Mutations in a helical minibinder against a GntR family regulator

The target was a GntR family transcriptional regulator from Clostridiaceae, or possibly one domain of it: MLDFSDLQMNDLSPIYTQIVRYVKIRILRKDVANGEELPSRRILSATLGVNPNTIQKAYRIMEEEGFIVTYLGSKSILQFDDPTVEMIREDLLRGELSAFISEVKKMGYDRDKTCTLIREFWEKY

The starting binder was a 67-residue, two-helix minibinder: MELLELLEKSMMADFKIFRQEQNRIFKRYKESGGKNIQAYKAAMAKLRKARRYVMKKYEEMIEELKQ

A model of the two together, with the target as the first chain:
């Protein structure tokens, strides 16, 4: 069963997006297996102190994105292969990069200045 | 129950077909060098909508059989 014990949530984004992102990161790190079960909505709600409807929304998004399947109307199982993992990686990176580029452009950075910033910070973090 | 098992097998077969289609859409986008992001997003949205509809129908049938 997938363990959410190290998920630390914040107020910067909707909780359901944080749950979805957490599962995606676990898949990318290869510390969960295809066919591994997610906790029930009730168990995860209790574990995280989050409304069950928020858990349901997170699970529905992951079903729609095609990397979990719900059996018997209640048992949710991780379902992915190597191409699906690469799709998840690309989609997450695109989201992070587009948000970052949008913000630095608002600050008046052009491409060259932004690349210099990235090189400088890469070694610090 | 045999019918429930047959429905779950059919559901998983359809899910695998959707996954193959999803992988084809992603592969085409990657082979283009990441160009035409709008076409990629549109194709994925269409696939995800179709998958949601089909999988929801299986969910409803399975729930009915469990009553």
């Amino acid at each position: 069963m997938l363990d959410f014990s190290d998920l630390q949530m914040n107020d910067l984004s909707p909780i359901y997006t944080q749950i979805v992102r957490y599962v995606k990161i676990r898949i990318l790190r290869k510390d969960v297996a295809n066919g591994e079960e997610l906790p029930s909505r009730r168990i995860l709600s209790a574990t995280l102190g989050v409304n069950p409807n928020t858990i349901q929304k997170a699970y529905r998004i992951m079903e729609e994105e095609g990397f979990i399947v719900t059996y018997l109307g209640s048992k949710s199982i991780l379902q992915f292969d190597d191409p699906t993992v690469e799709m998840i990686r690309e989609d997450l990176l695109r989201g992070e990069l587009s948000a970052f580029i949008s913000e630095v452009k608002k600050m008046g950075y052009d491409r060259d200045k932004t690349c210099t910033l990235i090189r400088e910070f890469w070694e610090k973090y | 129950m045999e019918l429930l098992e047959l429905l779950e097998k059919s559901m998983m077969a359809d899910f695998k077909i959707f996954r193959q289609e999803q992988n084809r859409i992603f592969k085409r986008y990657k082979e283009s060098g990441g160009k035409n992001i709008q076409a990629y997003k549109a194709a994925m949205a269409k696939l995800r909508k179709a998958r949601r509809y089909v999988m929801k129908k299986y969910e409803e049938m399975i729930e009915e059989l469990k009553q």

The site on the target comprised an acidic helical stretch (Glu63 to Glu65, near Arg60), a strand and loop (Val69 to Leu72), and a region running from Gln79 and Asp81 into a helix bearing Pro83, Glu86, Met87, Glu90, Asp91 and Arg94. All structures and changes in binding were computed, and none was measured in the laboratory. Each design was made from, and compared with, the baseline, meaning the best binder up to that point. Mutations always refer to the binder.

1. K30I and R48Q, in helices 1 and 2 respectively, greatly reduced predicted binding. Lys30 had formed a salt bridge with the target's Glu90, and Arg48 had lain against its Glu64 and Glu65. The variant could not be placed reliably, but removing two positive charges plausibly suited this acidic surface poorly. The starting binder remained the baseline.

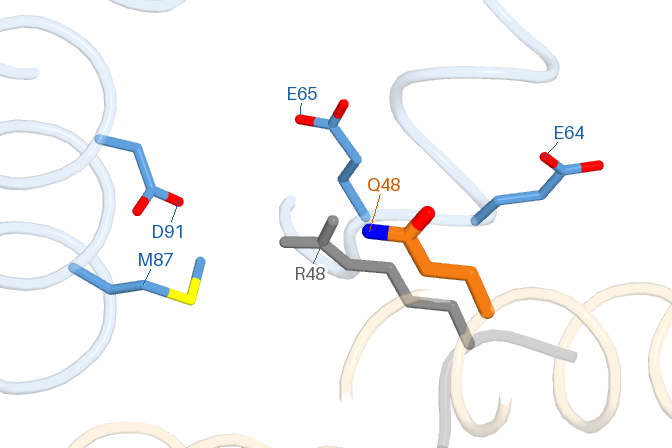
R48Q near target Glu64, Glu65, Met87 and Asp91, with the old side chain gray, the new one orange and target residues blue. In every panel, a dashed line is a polar contact in that particular model; only those that persist from model to model count as bonds in the text.

2. I17A, R19H and I37Y improved predicted binding and were carried forward. In helix 1, His19 exchanged arginine's salt bridge with target Asp81 for a hydrogen bond, while position 17 had no consistent contact before or after. In helix 2, Tyr37 rested on target Arg94 as isoleucine had, perhaps offering it a broader surface. The binder's Tyr29 also gained a hydrogen bond to target Glu90. No single mutation could be credited.

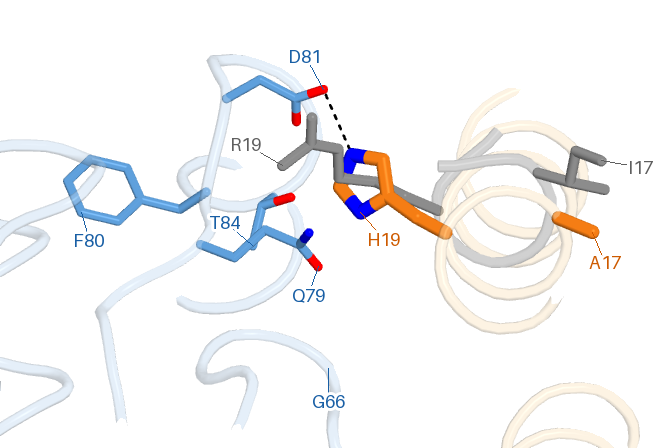
R19H and I17A, shown with target Gln79, Phe80 and Asp81.

3. Y29I with R52T was predicted to weaken binding, and neither was kept. Tyr29 had hydrogen-bonded to target Glu90 and Arg94, whereas isoleucine, lacking the hydroxyl and the reach, made no lasting contact. In helix 2, the short, neutral Thr52 only grazed target Glu64, with which arginine had formed a salt bridge. Either loss could have contributed.

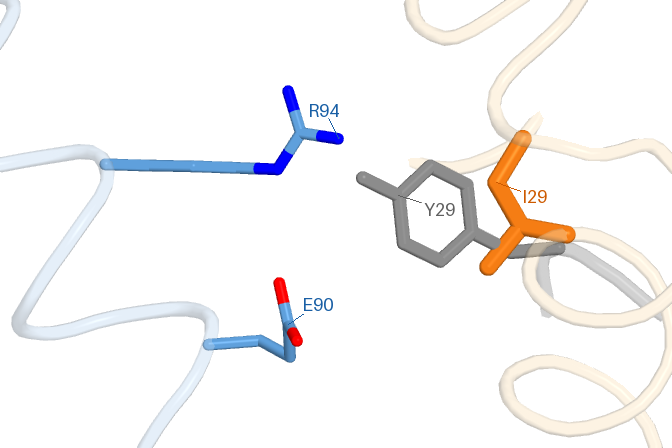
Y29I beside target Glu90 and Arg94.

4. The pair L4A and M55L was predicted to strengthen binding, giving a new baseline. Near the start of helix 1, Ala4 retained little of leucine's contact with target Leu72, which suggested that this contact was dispensable. In helix 2, Leu55 lay against target Glu63 and Glu64, where methionine had reached only Glu63. Branched leucine may have fitted their aliphatic stems better, although it was not tested alone.

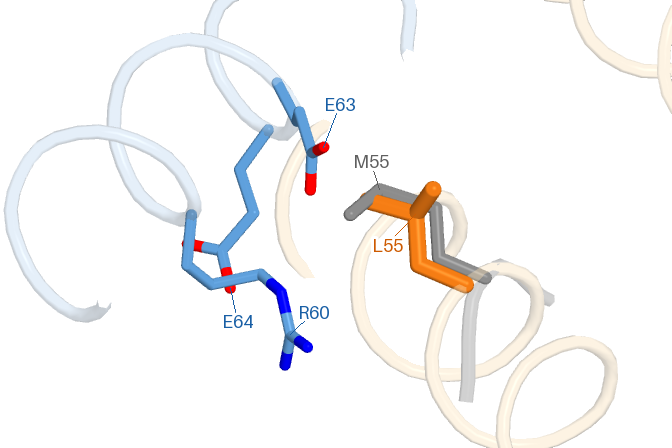
M55L with target Arg60, Glu63 and Glu64.

5. Y40M and R48Y, both in helix 2, were predicted to be highly damaging and were discarded. In the baseline, target Asp91 took a hydrogen bond from Tyr40 and a salt bridge from Arg48. Met40 merely brushed target Met87, and Tyr48 lay along target Glu64 to Gly66. The binder's Tyr37 and Lys41 engaged Asp91 instead, apparently without making up for its former partners.

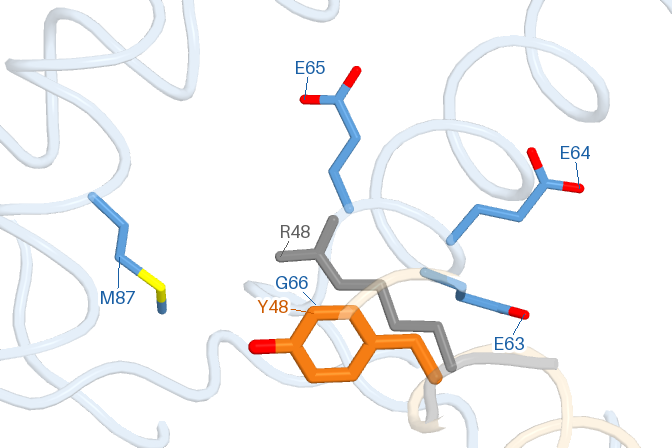
R48Y near target Glu64, Glu65 and Gly66, with the old binder laid onto the new pose.

6. Predicted binding fell sharply with E8D, F26L and E59V, so the baseline stood. Glu8 had touched target Leu72, Phe26 had covered target Glu86, Met87 and Glu90, and Glu59 had paired with target Arg60. No dependable pose emerged. A smaller side chain at 26 and a lost charge at 59 were both plausible causes.

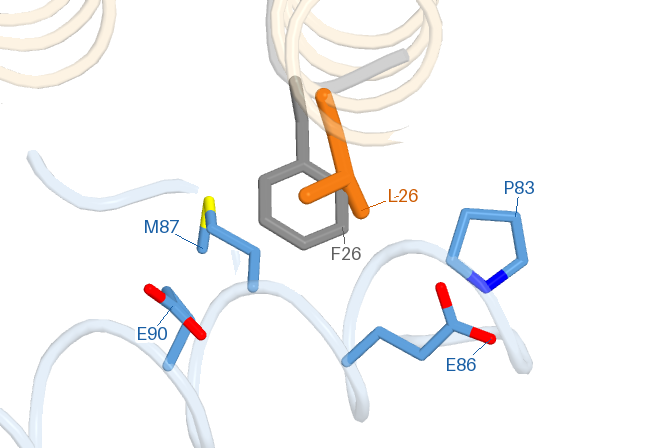
F26L among target Pro83, Glu86, Met87 and Glu90.

7. Y40K, R48F and E59Q were predicted to weaken binding severely and were not retained. Lys40 replaced tyrosine's hydrogen bond to target Asp91 with a salt bridge, but Phe48 gave up arginine's bridge to that residue and lay against target Arg60, Glu63 and Glu64. Gln59 left Arg60 for target Leu72. The pose shifted, and the binder's Gln22 and Met44 lost target Met87, so one new ion pair seemed a poor exchange for the original packing.

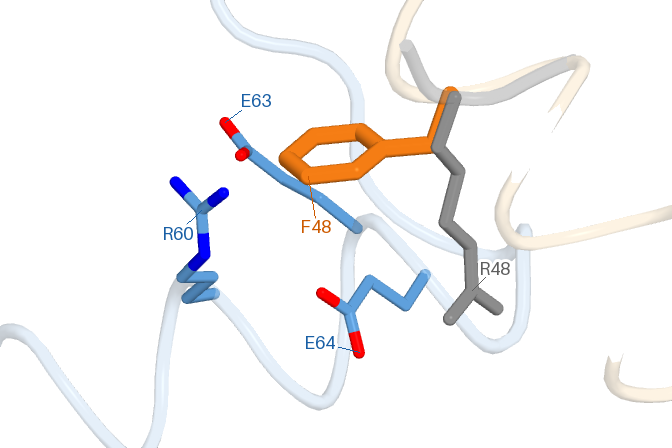
R48F near target Arg60, Glu63 and Glu64, with the old binder laid onto the new pose.

8. H19F with L55W greatly reduced predicted binding, leaving the baseline in place. Phe19 spread over target Gln79, Phe80 and Asp81 but could not donate histidine's hydrogen bond to Asp81. Trp55 lost leucine's packing on target Glu63 and Glu64 and scarcely reached Arg60, perhaps because its ring was too bulky for that position.

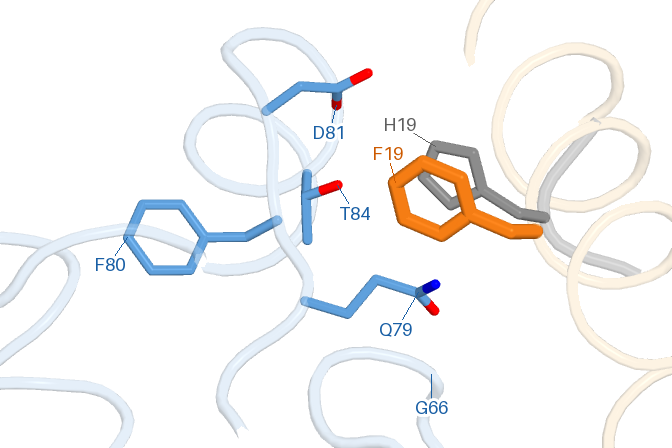
H19F beside target Gln79, Phe80 and Asp81.

9. E8M, Y29M and R51Y were predicted to be very damaging and were dropped. Glu8 had rested on target Leu72, Tyr29 had bonded to target Glu90 and Arg94, and Arg51 of helix 2 had hydrogen-bonded to the backbone of target Glu64 and Glu65. The variant's placement was too uncertain to interpret, though methionine could not have supplied tyrosine's hydroxyl, nor tyrosine the several donors of arginine.

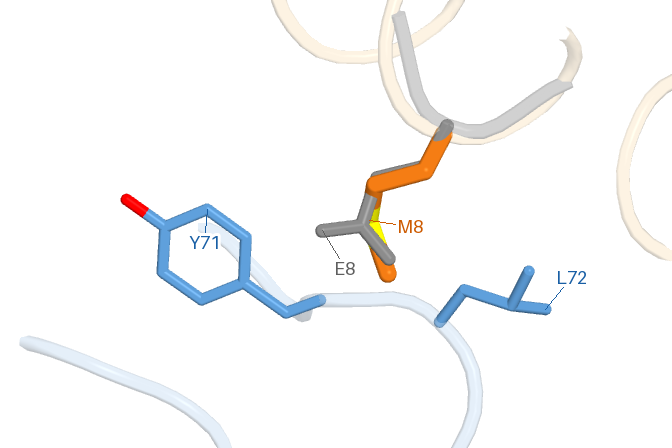
E8M near target Tyr71 and Leu72, with the variant laid onto the earlier design's pose.

10. With N23Y and M44A, predicted binding was much reduced, and both were set aside. In helix 1, Tyr23 touched target Pro83 just as asparagine had. In helix 2, Ala44 was too short to keep methionine's contact with target Met87, and the binder's Arg48 lost its salt bridge to target Asp91. Poorer hydrophobic cover of Met87 was a reasonable, but unproven, explanation.

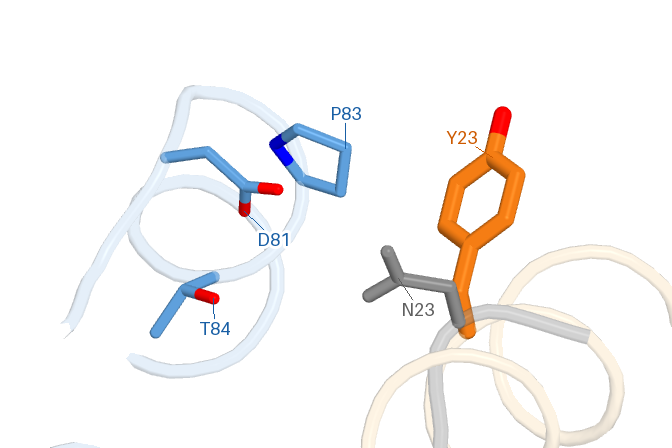
N23Y with target Asp81, Pro83 and Thr84.

11. N23L, F26V and Y29K were predicted to weaken binding greatly, and the baseline was retained. The original residues had formed a strip of helix 1 facing the target from Pro83 to Arg94. No trustworthy complex was obtained, but valine offered far less surface than phenylalanine, and lysine might have been repelled by target Arg94.

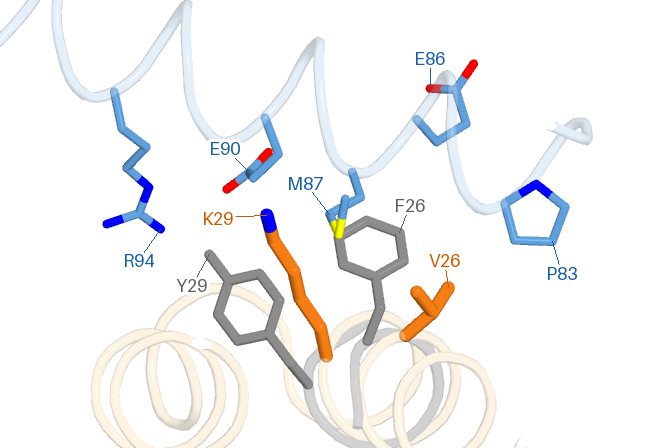
F26V and Y29K near target Met87, Glu90 and Arg94, with the variant laid onto the earlier design's pose.

12. F26R and Y29L likewise lowered predicted binding steeply and were not adopted. They removed the two rings that had lain against target Glu90, and the pose was again unresolved. Although arginine might have paired with target Glu86 or Glu90, the result suggested that added charge was no ready substitute for these aromatic residues.

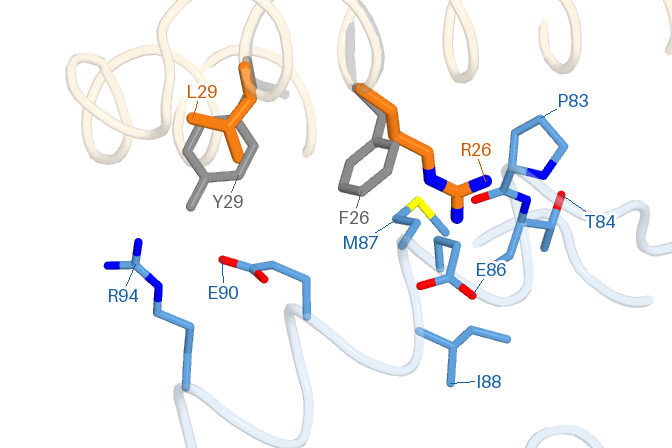
F26R and Y29L near target Glu86, Met87, Glu90 and Arg94, with the variant laid onto the earlier design's pose.

13. Predicted binding was reduced by F15H, Y29I and Y37V, which were discarded. His15 in helix 1 kept phenylalanine's contact with target Val69, and Val37 still met target Arg94. Ile29, however, made only marginal contact with Arg94 and lacked both of tyrosine's hydrogen bonds. This echoed design 3, although the binder's Met44 also lost target Met87 here.

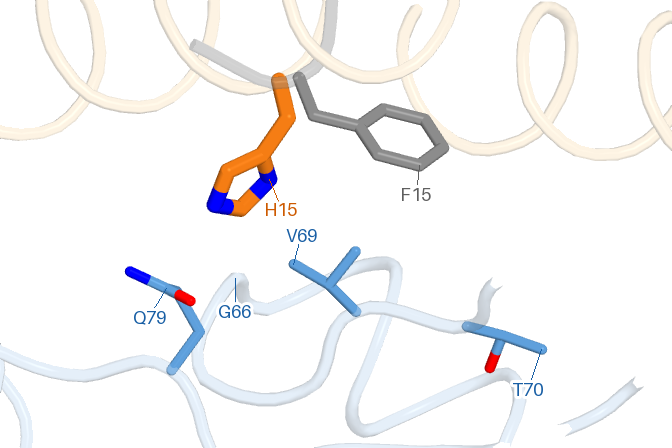
F15H beside target Gly66, Val69 and Gln79.

14. F26Y with M44G was predicted to be severely damaging, so neither was carried forward. Both original side chains had pressed on target Met87, and the variant had no reliable pose. Tyrosine added only a hydroxyl, whereas glycine removed a whole side chain and may have destabilized helix 2, but their effects could not be separated.

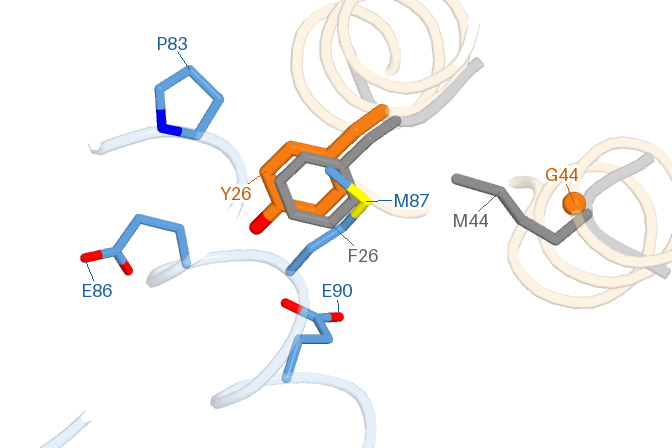
F26Y with target Pro83, Glu86, Met87 and Glu90.

15. H19R and Y37I, which restored two starting residues, greatly reduced predicted binding and were not kept. Arg19 regained its salt bridge with target Asp81 and bonded to target Gln79, while Ile37 remained on target Arg94. Elsewhere, the binder's Tyr29 lost its bond to target Glu90, and its Arg48 lost target Asp91. The mutated residues' own contacts did not explain the decline, but together with design 2 it implied that His19, Tyr37 or both were beneficial.

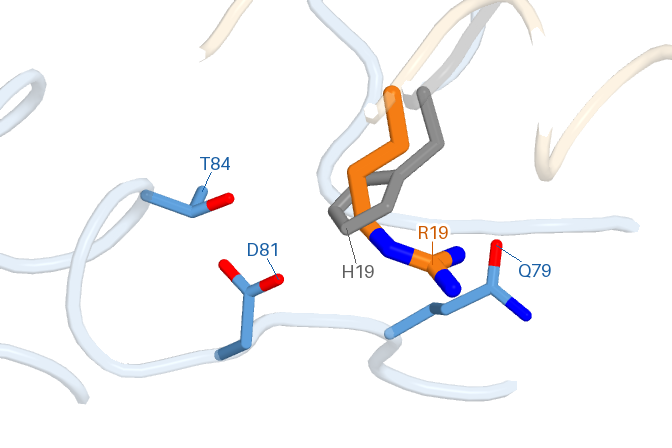
H19R near target Gln79, Asp81 and Thr84.

16. K56D and E59D, in helix 2, were predicted to be advantageous and were adopted. Lys56 had made no regular contact, whereas Asp56 formed a salt bridge with target Arg60. Asp59 preserved glutamate's bridge to Arg60 and no longer sat close to the like-charged target Glu63. The binder's Arg48 meanwhile switched its salt bridge from target Asp91 to Glu64 and Glu65. Better charge matching probably underlay the gain.

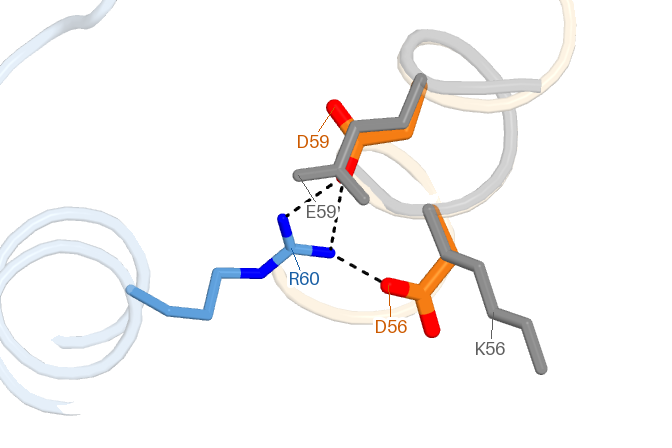
K56D and E59D beside target Arg60.

Design 16 was the best overall, with a confidently modelled interface and much better predicted binding than the starting binder. It carried L4A, I17A, R19H, I37Y, M55L, K56D and E59D: MELAELLEKSMMADFKAFHQEQNRIFKRYKESGGKNYQAYKAAMAKLRKARRYVLDKYDEMIEELKQ

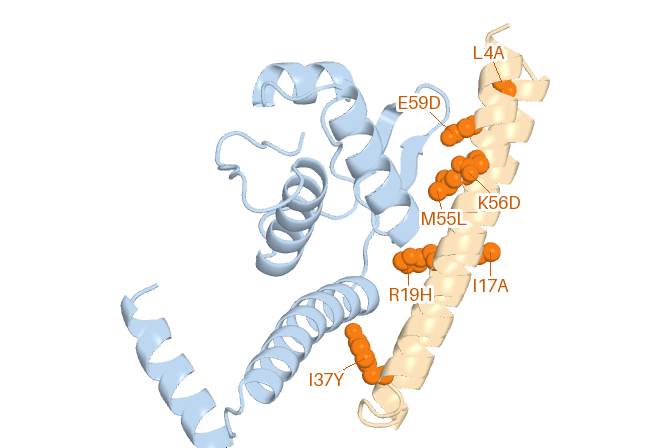
The whole final complex, with the target pale blue, the binder pale orange and side chains that differ from the start as orange spheres.

Because mutations always came in groups, the preferences at individual positions remained inferences. Around target Met87, the predictions favored substantial hydrophobic side chains, namely the binder's Phe26 and Met44. Beside these, they favored tyrosines that could both pack and hydrogen-bond: Tyr29 for target Glu90 and Arg94, and Tyr40 for target Asp91. Tyr37 against target Arg94 and His19 bonded to target Asp81 were preferred as a pair.

Along helix 2, the predictions favored arginines at binder positions 48, 51 and 52 facing target Glu64 and Glu65, a medium-sized hydrophobic residue such as leucine at 55, and aspartates at 56 and 59 facing target Arg60. They disfavored designs that replaced Phe26 or Tyr29, shortened Met44, neutralized Arg48, or placed tryptophan at 55.